Client: An arginine on one of the target's strands lies against both a loop and a helix of my minibinder. How should I read the edits around that site?

Consultant: As predictions: every structure and outcome here is a model's view of the interface, with no laboratory measurement behind it. What are the sequences?

Client: The target is a DUF5615 family PIN-like protein from a Nitrospirota bacterium: MRFLVDENLPFSLTQLLREFNHDVFDVADSSLRGSPDERLWKLSARESRVIITKDLDFPFPHISPYPPGLILIRVPDFFTGEQITRLFSKALKTMNLEDLKGQIIVVSPGQIRFRPLQSK

The starting binder is: QAELTEEERIQAEALADAREYFRRRGRSPAYYDPSKPPVYDSLEEMLAGSREYERVYERFVRRRRARQ

Structure prediction before any mutation:
Amino acid sequence: MRFLVDENLPFSLTQLLREFNHDVFDVADSSLRGSPDERLWKLSARESRVIITKDLDFPFPHISPYPPGLILIRVPDFFTGEQITRLFSKALKTMNLEDLKGQIIVVSPGQIRFRPLQSK
Amino acid sequence: QAELTEEERIQAEALADAREYFRRRGRSPAYYDPSKPPVYDSLEEMLAGSREYERVYERFVRRRRARQ
């Protein structure tokens, strides 16, 4: 599966995805570091990458086409990168990766929420 | 059999606290029962609920850390 990992996430999350043979565009390790979220949204839609981010501003429901999916990781500010990656790893074990397509998914400690990314 | 670290124990207990908080307030089962599918009328409602969940969970983590 193809992902775009936003720059405010730990590199260990990118490493985890690559260990499972996913194609990951890591924004922090790219020429697009510091890019506006809107640009990353458009790039992800164009390249068919599921976006992974901590930023609640990310869904842009008025900008089509949409990325194939969006994963929001929502944790307290004191979570370490290791804790974030461990939470994400556990979340992936509870879902089928095909269930990501067309969805916004919010991953929090002890909770995963799903909704179609496109309104109705 | 596996022993949780102190931090893992605090986080697990705070999660139970948060789930009970939402259950007592009559909130959607999506806040406290992972076996229930979430029901949201809109994306904005989903994101607002996520912010509220985060604040409540963080509050209970802080409270349990302070009891050390």

Consultant: That arginine is the target's R113. The binder reaches the site with two helices and the loop between them. Each round edits the best binder so far, the incumbent.

Client: What happens with E8D in the first helix and S50N in the second?

Consultant: Predicted binding is about unchanged, so the start remains the incumbent. D8 gains a salt bridge to target R86 and a hydrogen bond to Q83. N50 settles against target R74 and V106, which serine only grazes. Binder R51 and Y53 each lose a contact, perhaps offsetting the gains.

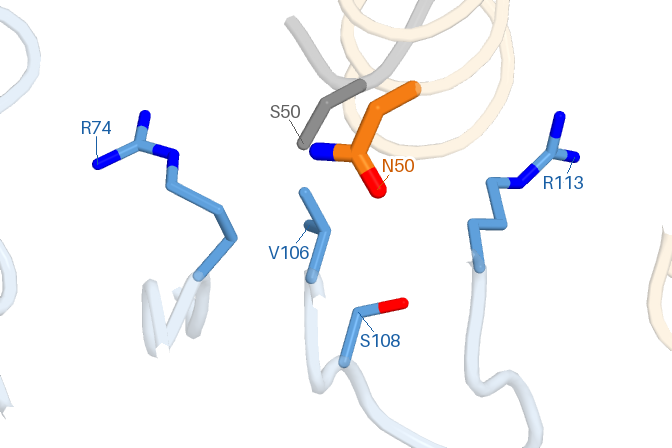
S50N beside target R74, V106, S108 and R113, with the old side chain gray, the new one orange and target residues blue. Only one of the repeated predictions is pictured each time, with dashes for its possible hydrogen bonds; the text goes by what most predictions agree on, which may be fewer bonds.

Client: And L15I, in the first helix?

Consultant: It is predicted to boost binding and is carried forward. Leucine touches target G110, while isoleucine also reaches P109. Branching nearer the backbone probably suits this tight turn.

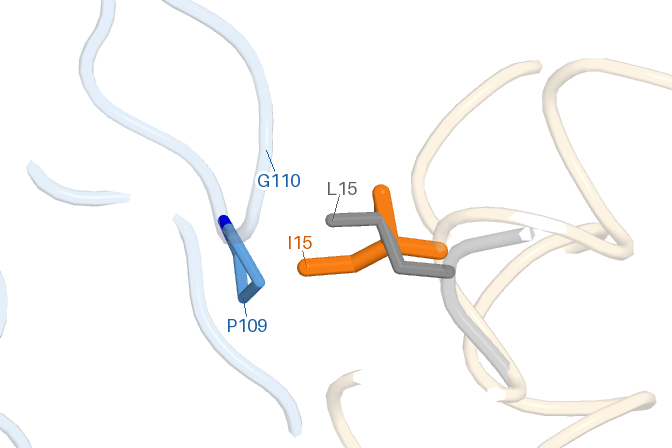
L15I with target P109 and G110.

Client: What about V39R in the loop, with S50Q?

Consultant: This is expected to be a stronger binder and becomes the incumbent. Position 39 has no lasting target contact before or after. Glutamine, longer than serine, lies against target V106 and R113 and hydrogen-bonds to S108 and R113. Binder R51 also gains a salt bridge to target D57. Q50 looks the likelier cause, though the edits come together.

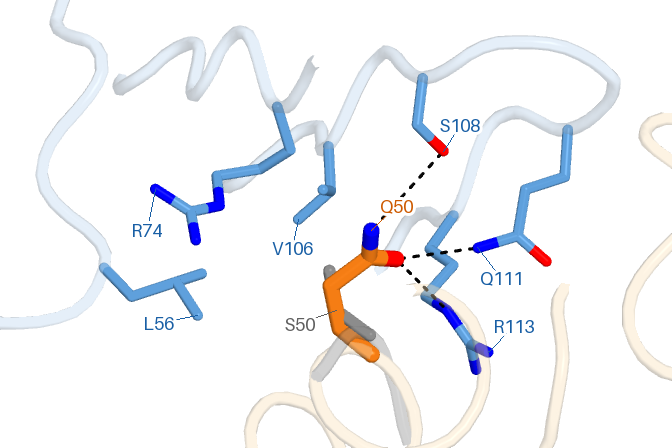
S50Q among target L56, R74, V106, S108, Q111 and R113.

Client: Next, I15L with S42D in the loop?

Consultant: The pair is predicted to diminish binding sharply, and is dropped. Leucine gives up target P109, while position 42 only brushes target R115 either way. Binder L43 and M46 lose their contacts with target I104 and F114, respectively. The reversal fits the earlier preference for isoleucine, but S42D may share the blame.

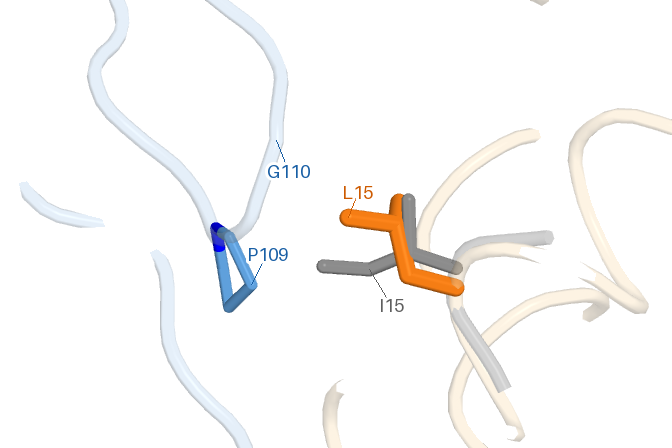
I15L with target P109 and G110.

Client: How do Q11L in the first helix and D41Q in the loop fare?

Consultant: They are predicted to boost binding, and both stay. Q11 touches target F79, whereas leucine meets both F78 and F79, plausibly a better match for those nonpolar rings. Position 41 remains peripheral, near target R115. Binder A30 also gains a backbone hydrogen bond with target I112, so the credit cannot be divided.

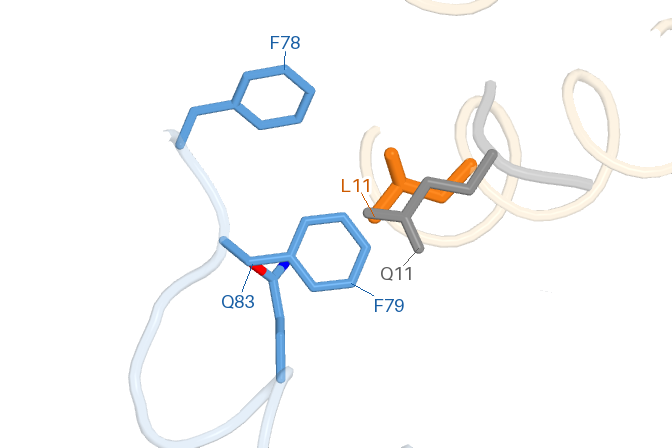
Q11L near target F78, F79 and Q83.

Client: Y57D, in the second helix?

Consultant: A far weaker binder is expected, so tyrosine stays. Its ring rests on target P76 and P109, and with aspartate the model cannot place the binder reliably. A short, charged side chain is probably a poor substitute against prolines.

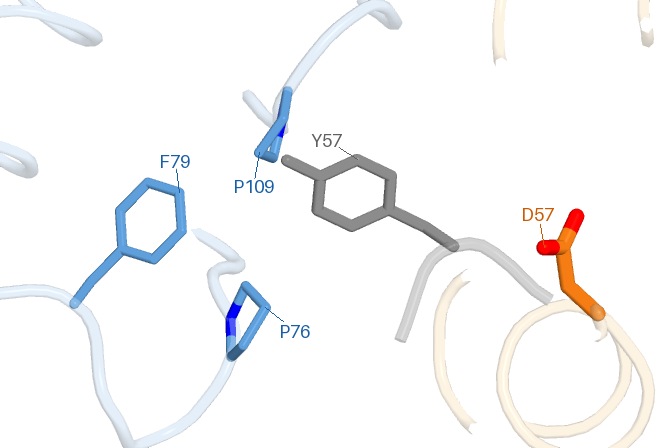
Y57D laid onto the earlier design's pose, with target P76, F79 and P109.

Client: What of Y32F in the loop and E54D in the second helix?

Consultant: Together they are predicted to boost binding, giving a new incumbent. F32 keeps tyrosine's contacts with target M95, I112 and F114 and adds D99 and I105. Losing the hydroxyl may let the ring settle into this mostly hydrophobic patch. D54 preserves the salt bridge to target R74, and binder Y57 now reaches target F79. Neither edit is tested alone.

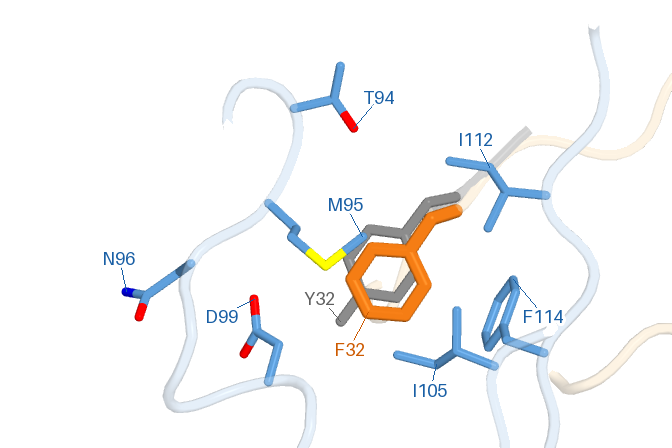
Y32F amid target M95, D99, I105, I112 and F114.

Client: Suppose we make Q50D and D54E?

Consultant: That is expected to be a much weaker binder, and the incumbent holds. D50 forms a salt bridge with target R113 but loses L56, R74 and the hydrogen bond to S108. Binder R51 loses its bridge to target D57. E54 still pairs with target R74, as in earlier incumbents, so I suspect mainly the shortened side chain at 50.

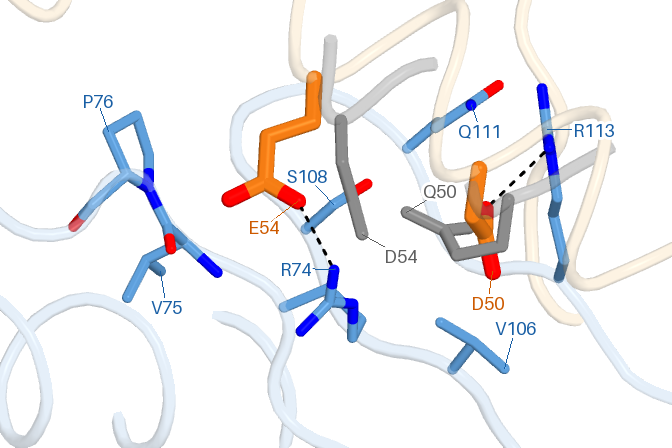
Q50D and D54E with target R74, V106, S108 and R113.

Client: And I15Y?

Consultant: It is predicted to diminish binding greatly and is discarded. Isoleucine fits against target P109 and G110, but tyrosine yields no trustworthy arrangement of the complex. The ring may be too bulky there.

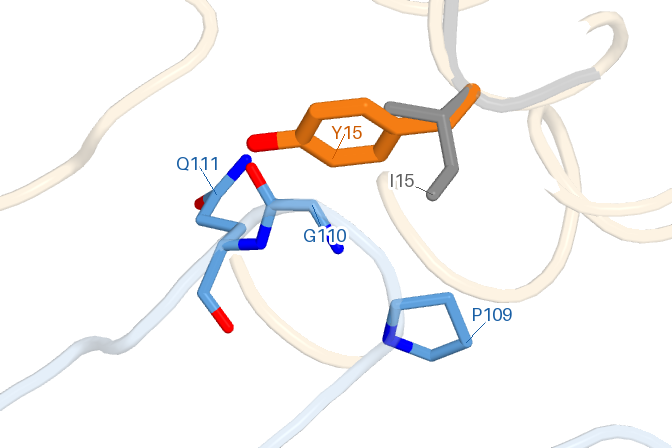
I15Y laid onto the earlier design's pose, near target P109, G110 and Q111.

Client: How about P34A in the loop, with Q50L?

Consultant: A much weaker binder is expected, so neither is kept. Alanine loses proline's contact with target D99. Leucine still touches target L56 and V106, but its side chain cannot hydrogen-bond to S108 or R113. The binder shifts, and its R19 and A30 lose hydrogen bonds to the target backbone. Either edit could drive that movement.

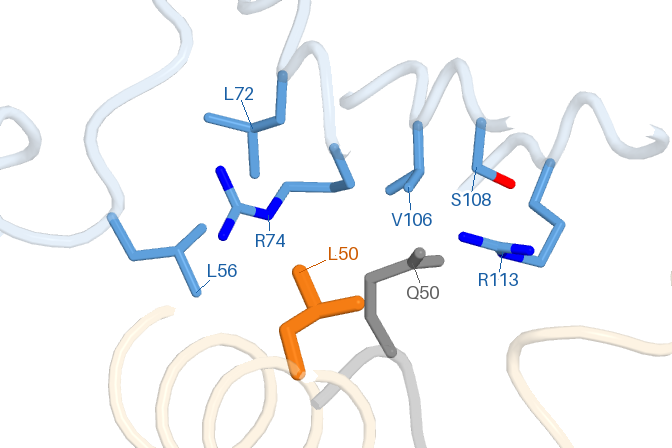
Q50L among target L56, R74, V106, S108 and R113.

Client: What do A30Y and K36Y do in the loop?

Consultant: They are predicted to diminish binding steeply and are set aside. A30 nestles against target Q111 and R113, with its backbone bonded to I112, whereas Y30 merely skims Q111. Position 36 goes from grazing target F114 to no steady contact. Binder Y40 also loses target R113, suggesting that added bulk unseats the loop.

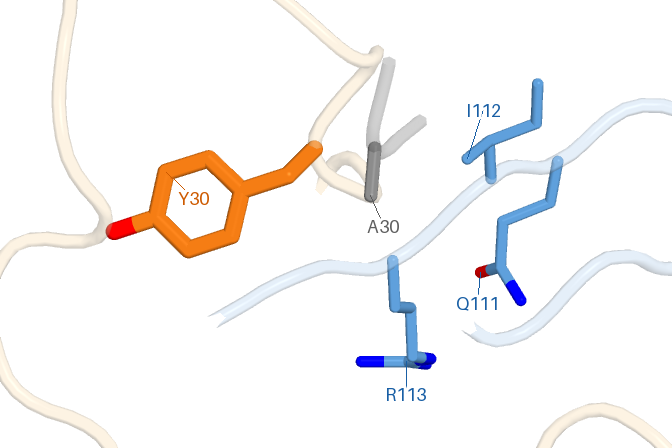
A30Y beside target Q111, I112 and R113.

Client: Then Y40F in the loop and M46L in the second helix?

Consultant: This variant is expected to be a weaker binder and is not adopted. Without the hydroxyl, position 40 loses both its hydrogen bond and its packing with target R113. L46 retains target V106, R113 and R115 but misses I104 and F114, which the longer, flexible methionine reaches. Both losses could matter.

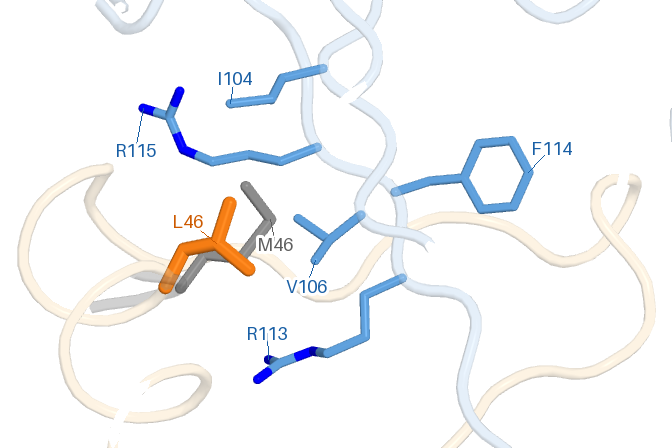
M46L with target I104, V106, R113, F114 and R115.

Client: R62E and R65Q, near the end of the second helix?

Consultant: These are predicted to diminish binding, so the arginines remain. Both lie against target F78, a ring that can suit their long chains and positive charge. E62 loses steady contact and Q65 hardly reaches it. Binder E8 also loses its salt bridge to target R86.

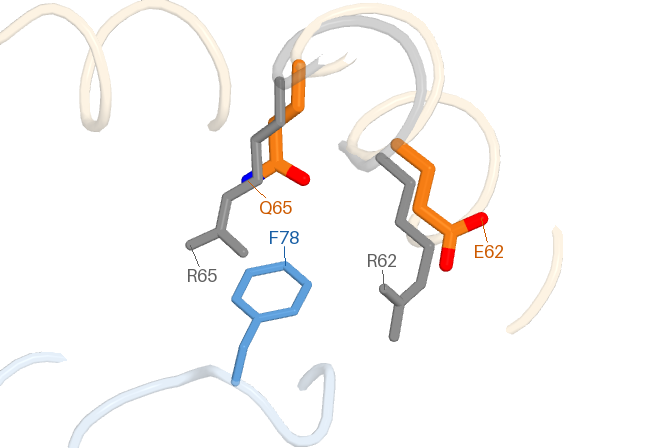
R62E and R65Q with target F78.

Client: What about E8I with Y53F, one in each helix?

Consultant: A far weaker binder is expected, and the incumbent stands. The edits remove E8's charge, which pairs with target R86, and Y53's hydroxyl, the likely donor of its hydrogen bond to the target's P109 backbone. No dependable pose emerges, so I cannot say which matters more.

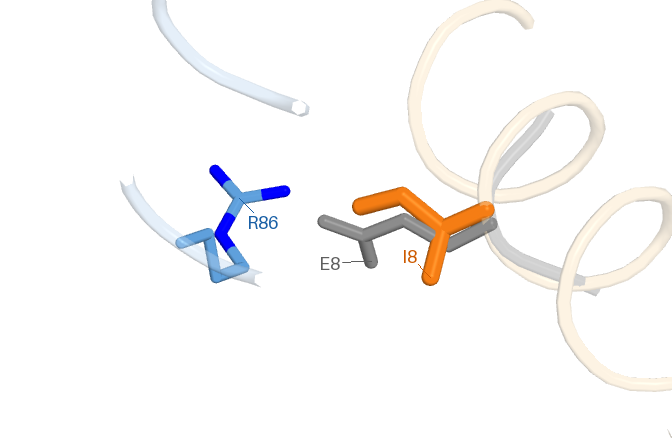
E8I laid onto the earlier design's pose, with target R86.

Client: And Q50K alone?

Consultant: It is predicted to diminish binding severely and is rejected. Glutamine's hydrogen bonds to target S108 and R113 give way to a complex the model cannot settle on. Placing a positive charge between target R74 and R113 is a plausible cause.

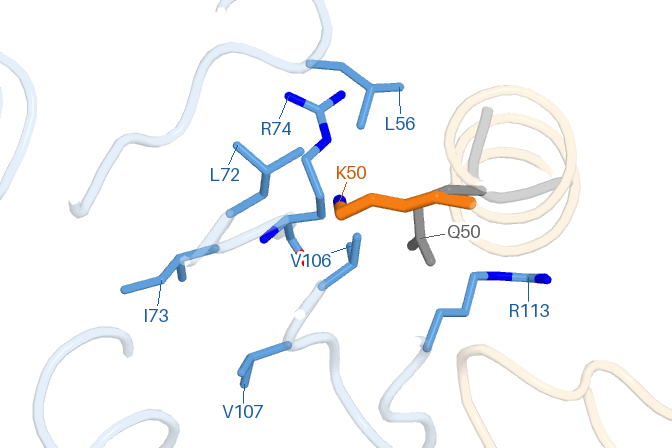
Q50K laid onto the earlier design's pose, among target L56, R74, V106 and R113.

Client: F32Y with Q50H?

Consultant: This is expected to be a much weaker binder, leaving the incumbent in place. Y32 loses target D99. H50 hydrogen-bonds to target S108 and Q111 but gives up L56, R74 and the hydrogen bond to R113. Binder G49 and R51 also lose their bonds to target R113 and D57, respectively. Earlier incumbents tolerate Y32, so the rigid histidine is the likelier culprit.

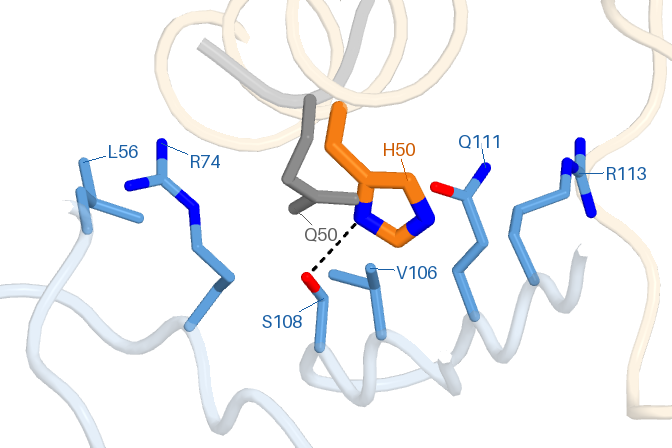
Q50H among target L56, R74, V106, S108, Q111 and R113.

Client: Which design comes out best overall?

Consultant: The one carrying Q11L, L15I, Y32F, V39R, D41Q, S50Q and E54D. It has a confidently modelled interface and is expected to be a far stronger binder than the start.

Its sequence is: QAELTEEERILAEAIADAREYFRRRGRSPAYFDPSKPPRYQSLEEMLAGQREYDRVYERFVRRRRARQ

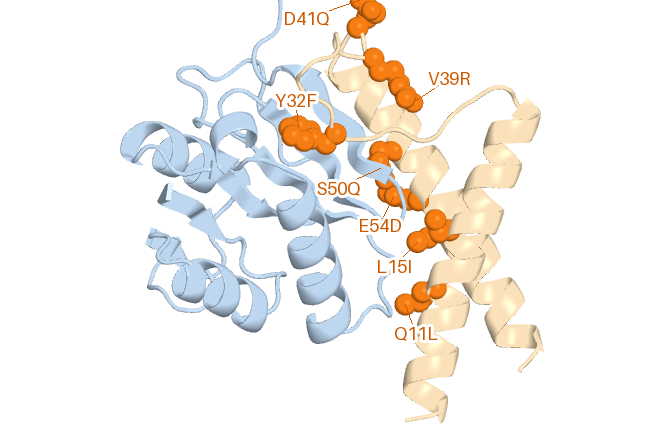
The final complex, with the target pale blue, the binder pale orange and side chains that differ from the start as orange spheres.

Client: So what does this target want from a binder?

Consultant: The predictions favor surrounding target R113 with binder Y40, M46 and Q50. Position 50 does best with glutamine, which is neutral, long and able to hydrogen-bond to both target S108 and R113. Binder I15 and Y57 cover the target's P109 region, L11 meets target F79, and F32 fills the hydrophobic patch at target I112 and F114. A small residue at 30 appears to keep the loop's backbone against the target strand.

Around these, the predictions favor acids at 8 and 54 for target R86 and R74, tyrosine at 53, and arginines at 51 for target D57 and at 62 and 65 for target F78, though much of that evidence comes from paired edits. They most clearly disfavor tyrosine at 15, aspartate at 57 and lysine at 50, and also argue against aspartate, leucine or histidine at 50 and added bulk at 30.